Researcher: The target is a histidine phosphatase family protein from an Actinomycetes bacterium.

Target sequence: MGDPAQRGPESRLFLARHGRTAYNEEGRFQGWATVPLDDVGRAQARALALEVERVAPVILVASPLARAAETAAIVGAHVGLDPLPDERFAETDAGDWTHRTFEDVTRDDPEGFARFMAVDLAWGFPGGERFADQRARVHAAVADWCVRSQQEGTVVVVCHANVIRLALTPDGADPQEVTERPDNGSLVAL

Starting minibinder: MEKYVNILKNAAKSPVALEIYKEHFEHHFGDDEEVQDIFDSIKEKGELTPKQQEVYVELFEEVIWI

A model of the two together, with the target as the first chain:
């Protein structure tokens, strides 16, 4: 609904969270690992394709990580678009925590896990990426694709939960203020 | 369920970690009485009652982003 001023000419950019993987089920850090969709995740991608069709995209973009790329391939086959990779939409590089369970990590590094939970922008995964660096690349990618959407039409990006959180967090704002987590296979308007 | 409670117990071993963890829950749920009760119990006693564990697991599932 919203403010009448928000109904003026605006970019048409949507972000979608990839379908479920076994690591989502197990509570493991995925980061840049090659983890495929599970059967539920593929069903979620097929349902997502129907939602994406309703917004009539002219461009489909995807994180290059396997789970997002597989989701985007399923969506793209349905809507007749070849996904364009944009690595700036990749999930946070989890570094040394990749493949580890939340429980094991909190046993070894409880403060680090707490800062991960808080999306502490100054903090980064050991051997991996700082959240501030991820935010910078996500904001740059969003800005570029918003311009493209104004020029060409609706753009849908298949990516990851934290990418969506950071995309919804303005410069200077605390990412913790974004409290509604997108479900696997869901579509969010920016 | 037990893995999520263990995450909180591990965080509680570090006062800094526990405070950050609590603040994150407060961003999601505000000054909710059940949240305060859970964090007071884990801080004071190092454990949760079965009822507190059920509540905590539901809350954790809402706040964890992968």
């Amino acid at each position: 609904m919203g403010d009448p001023a928000q109904r003026g000419p605006e970019s048409r950019l949507f972000l979608a969270r990839h379908g479920r993987t076994a690591y989502n089920e197990e509570g493991r850090f995925q980061g840049w690992a090659t983890v495929p969709l599970d059967d539920v995740g593929r069903a979620q991608a097929r349902a997502l394709a129907l939602e994406v069709e309703r917004v009539a995209p002219v461009i489909l973009v995807a994180s290059p990580l396997a789970r997002a790329a597989e989701t985007a391939a399923i969506v793209g086959a349905h809507v007749g678009l070849d996904p364009l990779p944009d690595e700036r939409f990749a999930e946070t590089d989890a570094g040394d925590w990749t493949h580890r369970t939340f429980e094991d990590v909190t046993r070894d590094d409880p403060e680090g896990f707490a800062r991960f939970m808080a999306v502490d922008l100054a903090w980064g995964f050991p051997g991996g990426e700082r959240f501030a660096d991820q935010r910078a690349r996500v904001h740059a990618a969003v800005a570029d694709w918003c311009v493209r959407s104004q020029q060409e039409g609706t753009v849908v990006v298949v990516c990851h939960a934290n990418v969506i959180r950071l995309a919804l967090t303005p410069d200077g704002a605390d990412p913790q203020e974004v409290t509604e987590r997108p479900d696997n296979g869901s579509l969010v308007a920016l | 369920m037990e893995k999520y409670v263990n995450i909180l117990k591990n965080a509680a071993k570090s006062p800094v970690a526990l405070e950050i963890y609590k603040e994150h829950f407060e961003h999601h749920f505000g000054d909710d009485e059940e949240v305060q009760d859970i964090f007071d119990s884990i801080k004071e006693k190092g454990e949760l009652t079965p009822k507190q564990q059920e509540v905590y697991v539901e809350l954790f599932e809402e706040v964890i982003w992968i």

Modeller: Nothing here is measured in a lab, so every structure and every effect is a computed prediction.

Researcher: Does K3R, in the binder's first helix, favour binding or disfavour it?

Modeller: Neither, the prediction suggests. Lysine hydrogen-bonds to the backbone of target E26, and arginine reaches the backbone of E25 as well. Both are long and positively charged, and the extra bond brings no evident gain. The starting design remains the reference.

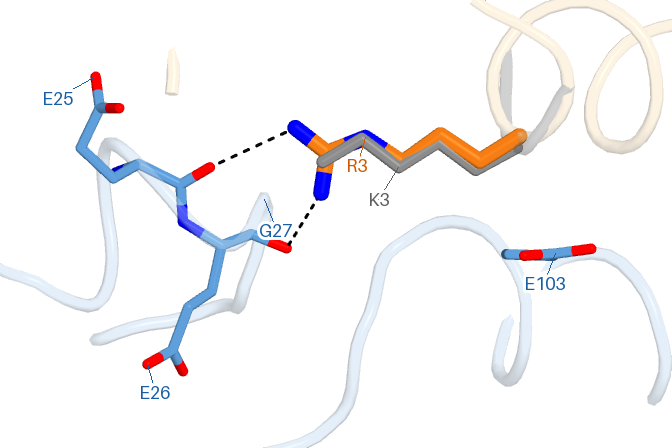
K3R near target E25, E26 and E103, with the old side chain in gray, the new one in orange and target residues in blue. In every panel, a dashed line is a polar contact in that particular model; some don't hold up in repeat predictions, and the text doesn't count them.

Researcher: Does the H28Y variant still hold onto the target as well as before?

Modeller: Yes, and it is predicted to hold even better. In the second helix, histidine rests against target T179. Tyrosine keeps that contact and adds a hydrogen bond to target R165, so its longer reach and hydroxyl may be what helps. Elsewhere, binder I66 meets target N24, while binder I64 leaves target F116. This variant becomes the reference.

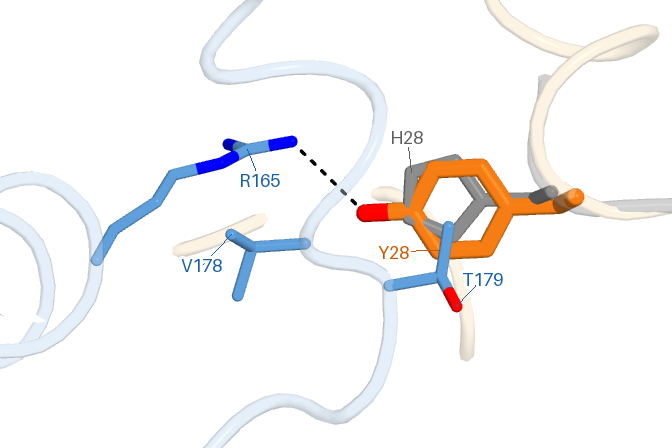
H28Y with target R165, V178 and T179.

Researcher: Evaluate A11V+H24S+W65K: better binder, worse binder, or equivalent?

Modeller: A better binder, as modelled. In the first helix, alanine only grazes target P110, whereas valine sits against T106. In the second, serine keeps histidine's hydrogen bond to target Q176 but gives up its contacts with M117 and A118. In the tail, tryptophan spreads over target A161, R165 and the loop around R181, while lysine lies along R181 and forms a salt bridge with D183.

The surroundings adjust too. Binder Y28, F60 and V63 gain contacts with target R181, F102 and M117, respectively, while binder E61 and I64 lose backbone bonds to R181. The charge pair and the new nonpolar contacts could both help, but no single replacement can take the credit. All three enter the reference.

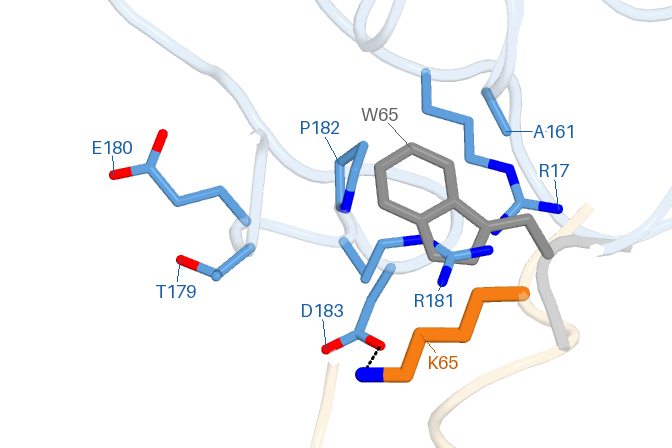
W65K with target A161, R181, D183 and their neighbours.

Researcher: Is F25N expected to favour binding or disfavour it?

Modeller: It strongly disfavours predicted binding. Both side chains only brush target M117, so direct contact explains little. Phenylalanine may support the binder's core from the second helix, a job that small, polar asparagine would do poorly. The interface does shift: binder Y21 leaves target F113 and A114, and binder K3 loses its bond to target E26, although new contacts form elsewhere. F25 stays.

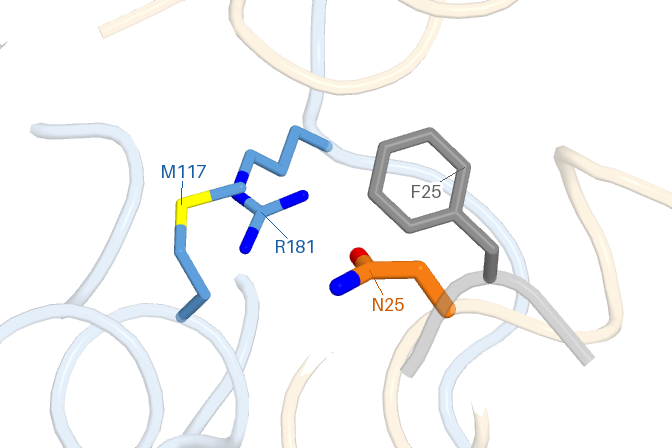
F25N with target M117 and R181.

Researcher: With Y21L, does the binder hold on as well as the reference?

Modeller: Yes, just as well in the model. Tyrosine, in the second helix, covers target F113, A114 and M117. Leucine retains only M117, and binder F60 also loses target F102. A smaller hydrophobic side chain seems sufficient, which suggests that Y21's lost contacts alone do not explain F25N. With no gain, the reference keeps tyrosine.

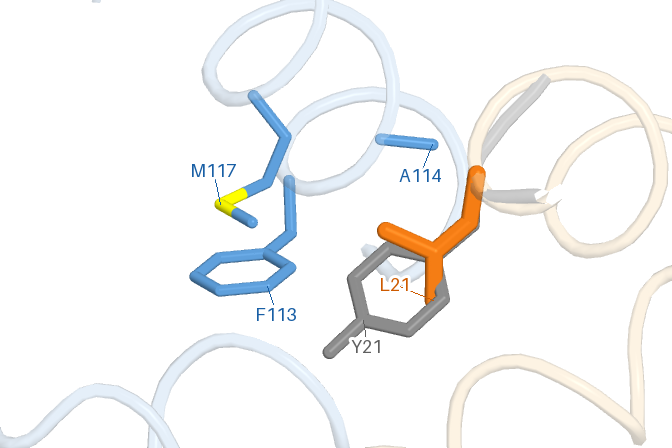
Y21L with target F113, A114 and M117.

Researcher: How does Y4E compare: better, worse or equivalent?

Modeller: Computed to be equivalent. This first-helix tyrosine hardly reaches target E25, and glutamate makes no lasting contact. Binder Y21 loses target A114 and binder F60 loses target F102, at no apparent cost. Position 4 looks peripheral, and the reference is unchanged.

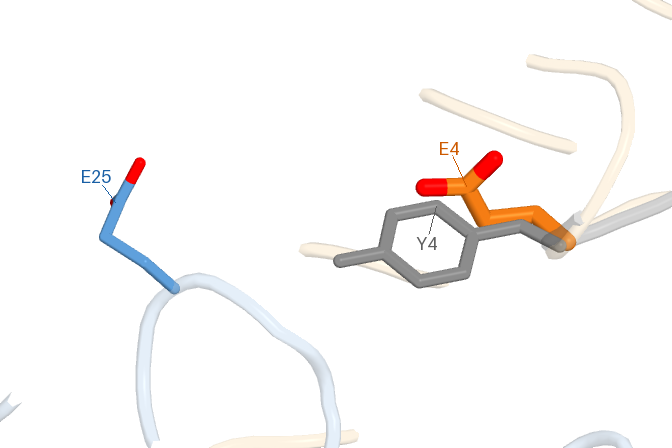
Y4E beside target E25.

Researcher: Does K3R+V16K+Y21L favour binding or disfavour it?

Modeller: Neither, it seems from the prediction. Arginine again bonds to the backbone of target E25 and E26, and leucine again keeps only target M117. In the second helix, lysine rests against target E111 as valine does, without forming a salt bridge. Opposite charges can be neighbours without pairing up. None of these is adopted.

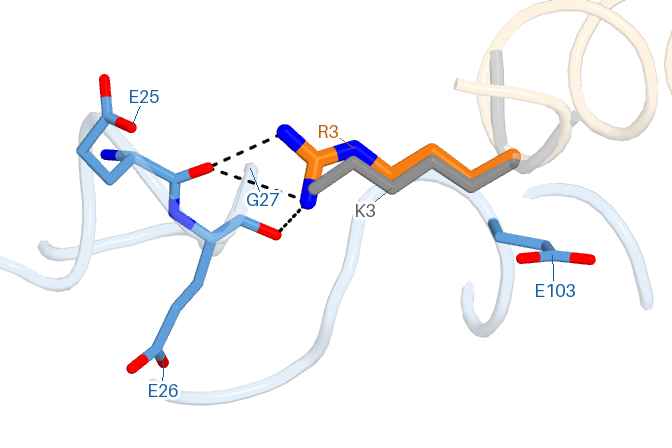
K3R with target E25, E26 and E103.

Researcher: Does H27E+E33P+I66V keep the same hold on the target?

Modeller: Yes, the predicted hold is about the same. Glutamate takes over histidine's contact with target Q176, and third-helix position 33 has no stable target contact either way. The terminal isoleucine touches target F116 and bonds through its backbone to target R17 and N24. Valine loses these and only skims target E91, A161 and N162. That suggests the tail's exact placement is dispensable, at least in this combination. The reference stands.

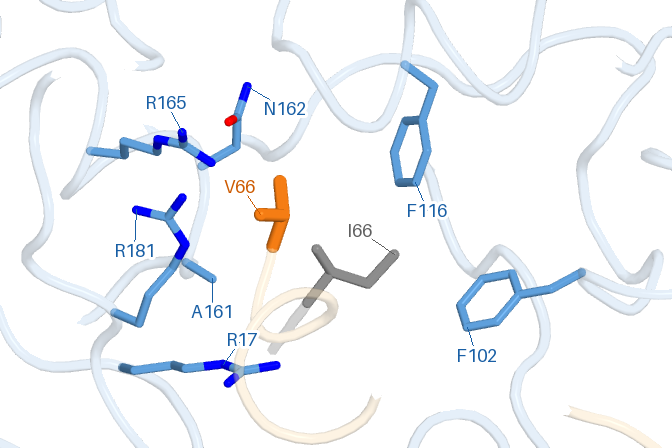
I66V with target R17, F116, A161, N162 and nearby residues.

Researcher: And K3R alone on the present reference: better, worse or equivalent?

Modeller: Equivalent, by prediction. As in the starting design, arginine adds a bond to the backbone of target E25 while keeping the one to E26. Exposed hydrogen bonds compete with water, which may be why this one adds so little. Lysine stays.

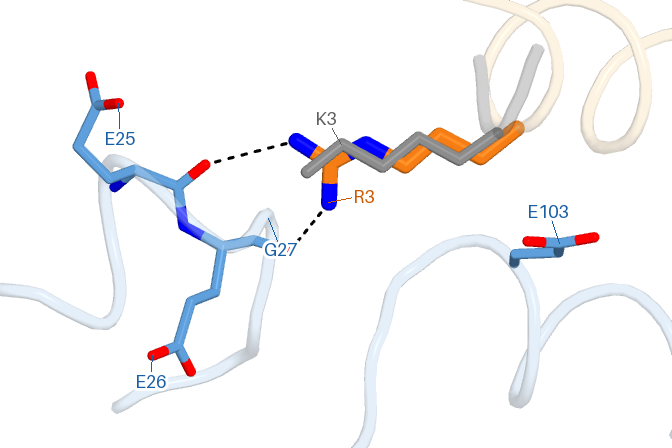
K3R alongside target E25, E26 and E103.

Researcher: Which way does K3R+I7F+H27W move binding?

Modeller: Sharply down, in the prediction. Arginine makes its usual bonds. In the first helix, isoleucine fits against target F102, E103 and F113, while phenylalanine trades F113 for T106. Tryptophan extends histidine's contact with target Q176 to D174 and E177. Meanwhile, binder N6 and F60 lose contact with target E103 and F102, respectively.

Since K3R alone is neutral, suspicion falls on the larger rings. Phenylalanine may crowd the hydrophobic patch, or tryptophan may suit its acidic surroundings poorly, but this variant cannot separate the two. It is set aside.

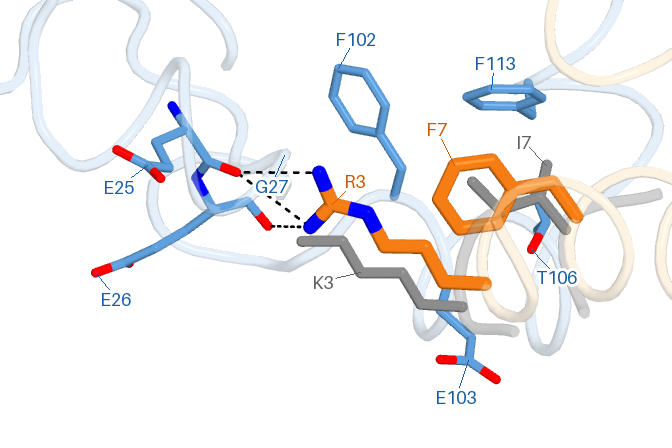
I7F and K3R with target E25, E26, F102, E103, T106 and F113.

Researcher: Does the E62N variant hold on as well as before?

Modeller: Yes, just as well, as computed. Glutamate in the fourth helix makes only glancing contact with target R181, as does asparagine, so there is no salt bridge to lose. Binder I66 drops its backbone bond to target N24 without evident harm. The reference keeps E62.

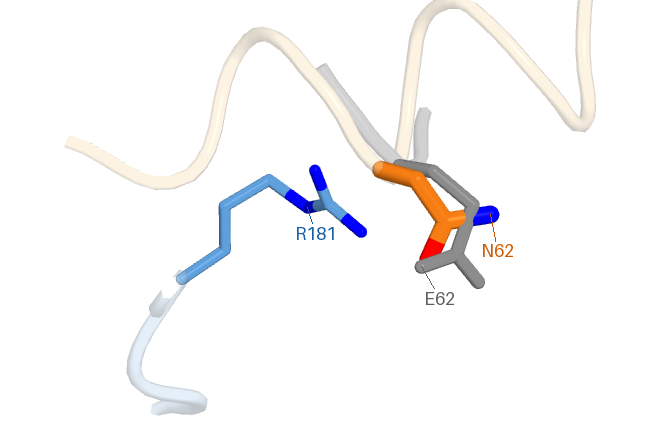
E62N beside target R181.

Researcher: Evaluate S14A+I20P+Y28W against the reference.

Modeller: A much worse binder, by prediction. In the reference, loop residue S14 grazes target P110, I20 lies against target A114 and R115, and Y28 meets target T179 and R181. The variant cannot be placed reliably on the target, so its contacts are unknown. Proline is a plausible cause, since it lacks the backbone hydrogen that a helix needs and could distort the second helix. That is an inference, as three positions change together. None is kept.

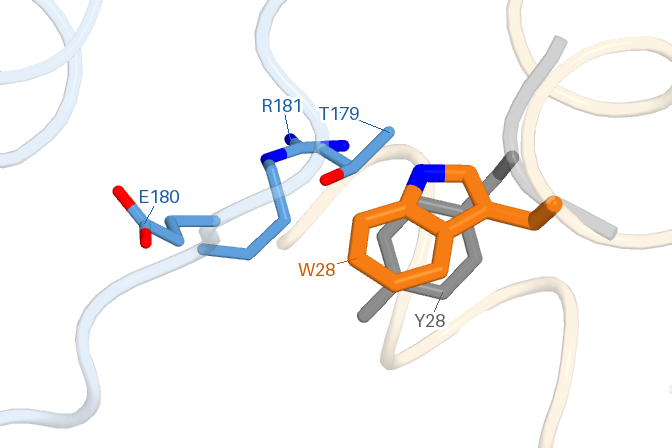
Y28W with target T179, E180 and R181, the variant overlaid on the reference pose.

Researcher: Does N6D favour binding or disfavour it?

Modeller: Neither, according to the model. The first-helix asparagine hydrogen-bonds to target E103. Aspartate still touches E103 but loses the bond and brings two negative charges close together. That would ordinarily be unfavourable, and the contacts do not explain why it is tolerated. N6 stays.

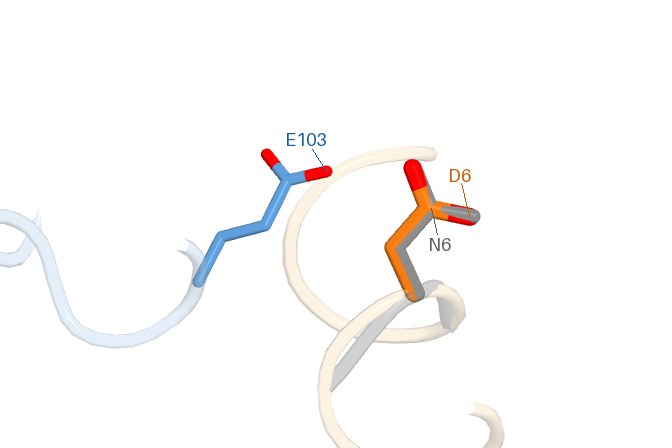
N6D next to target E103.

Researcher: With Y28W alone, does the binder hold on as well?

Modeller: Yes, just as well in the prediction. Tryptophan lies against target T179 and R181, as tyrosine does in the present reference, so either ring seems to fit. This points to the other replacements in S14A+I20P+Y28W, most plausibly the proline, as the source of that drop. Tyrosine is retained.

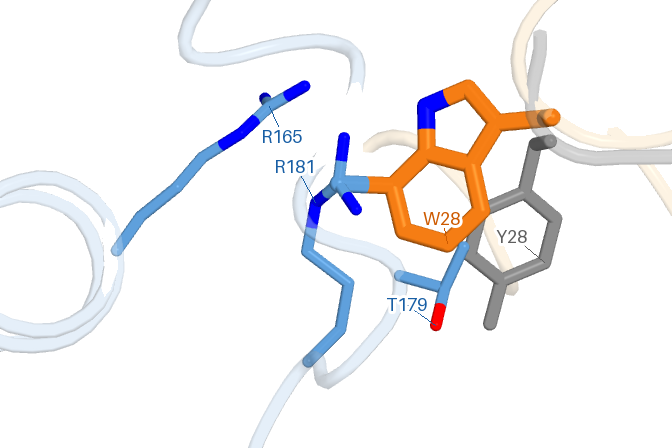
Y28W with target R165, T179 and R181.

Researcher: Is S14E a better binder, a worse one, or equivalent?

Modeller: Predicted to be equivalent. From the loop between the first two helices, glutamate makes fuller contact with target P110 than serine does. It also approaches the like charge of target E111, and binder V16 loses touch with E111. These effects may cancel, or each may be small. The reference is unchanged.

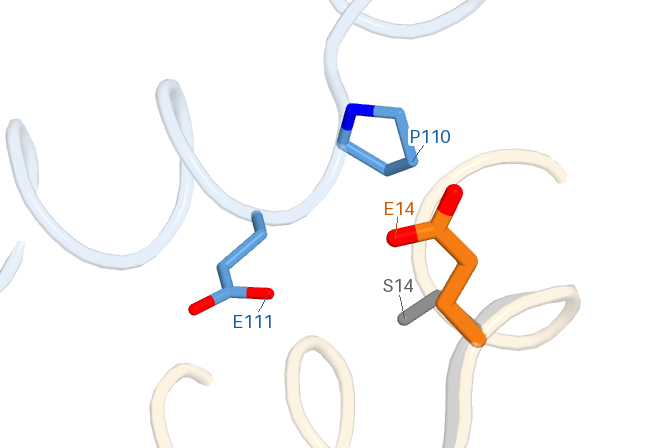
S14E with target P110 and E111.

Researcher: Does V16R+V63D+I66A favour binding or disfavour it?

Modeller: It is predicted to disfavour it heavily, despite two new salt bridges. Arginine keeps valine's contact with target E111 and pairs with its charge. In the fourth helix, aspartate pairs with target R181, while keeping valine's backbone bond to R181 and its contact with target M117. Terminal alanine gives up target R17, N24 and F116 and touches R181 instead. Binder Y21 also leaves target F113 and A114.

Placing a charge against nonpolar M117 may cost more in lost hydration than the salt bridges repay. The tolerance of other replacements at 16 and 66 fits that reading, but V63D is not isolated. The variant is dropped.

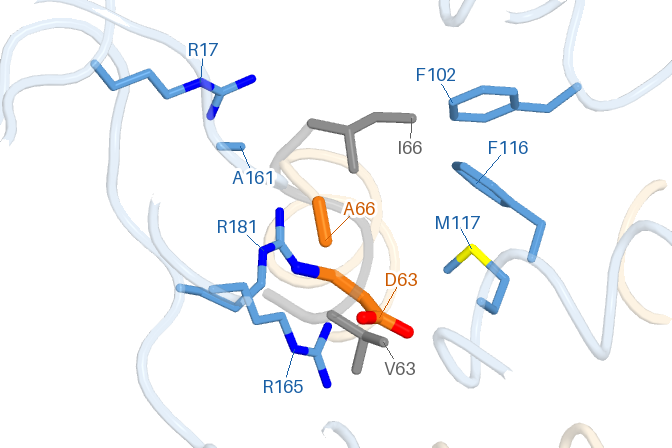
I66A and V63D with target R17, F116, M117, R181 and their neighbours.

Researcher: Does the I20L variant still hold on as well?

Modeller: Yes, its modelled hold is about the same. Leucine meets target A114 and R115 just as isoleucine does, and it is similarly hydrophobic and comfortable in a helix. Binder S14 gains a hydrogen bond to target E111, while small contacts are lost elsewhere. Isoleucine stays.

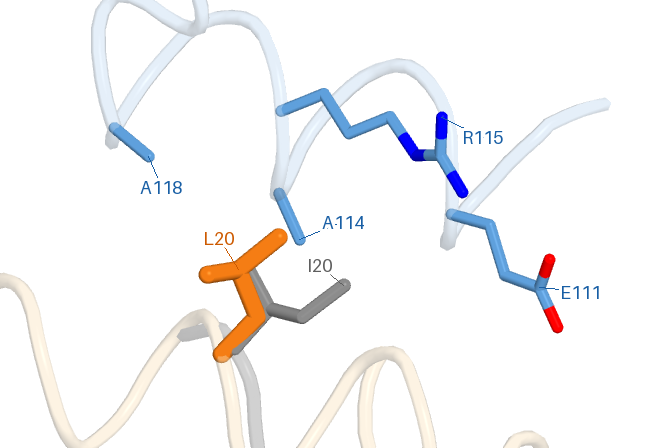
I20L with target E111, A114, R115 and A118.

Researcher: Evaluate Y28A+K65R+I66R: better, worse or equivalent?

Modeller: Equivalent, as predicted. Alanine loses tyrosine's contacts with target T179 and R181. Arginine 65 touches target D183 without lysine's salt bridge, and its backbone bonds to target R17. Arginine 66 trades isoleucine's contacts for a backbone bond to target R165 and sits beside the like-charged R181. The rearranged tail may compensate for the missing ring, so neither Y28 nor the salt bridge looks indispensable. The reference stands.

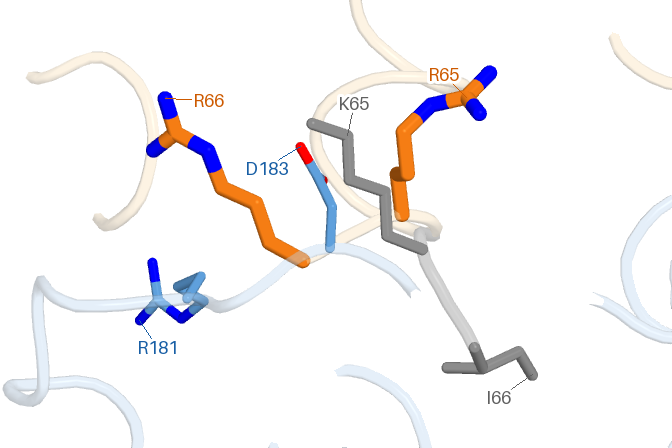
I66R and K65R with target R181 and D183, the reference binder overlaid on the new pose.

Researcher: Which design comes out best overall?

Modeller: The one carrying A11V+H24S+H28Y+W65K. It is predicted to bind better than the starting design, with a confidently modelled interface.

Final sequence: MEKYVNILKNVAKSPVALEIYKESFEHYFGDDEEVQDIFDSIKEKGELTPKQQEVYVELFEEVIKI

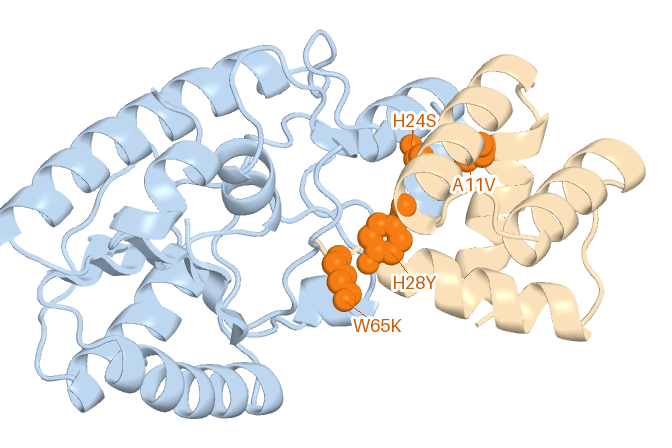
The final complex, with the target in pale blue, the binder in pale orange and side chains that differ from the start as orange spheres.

Researcher: What does this target want from a binder?

Modeller: The predictions favour hydrophobic cover for target F102, F113, A114 and M117, supplied by binder I7, I20, Y21, F60, V63 and I64. Leucine serves equally at 20 or 21. Nearby, the best design has polar N10 bonding to target E103 and T106, compact V11 against T106, and small S24 bonding to target Q176.

At the target loop from T179 to D183, they favour tyrosine over histidine at binder position 28, with tryptophan as good as tyrosine. Lysine at 65 pairs with D183 as part of an improved combination, though the tail accepts other arrangements. Binder positions 3, 4, 6, 14 and 62 tolerate the replacements tried without gaining from them.

The clearest thing to avoid is exchanging binder F25 for a small polar residue, however little it touches the target. Proline at 20, aspartate at 63 and large rings at 7 and 27 are also suspect, although each appears only in combination. Overall, the predictions favour preserving the helices and their hydrophobic face over adding hydrogen bonds or salt bridges at the edges.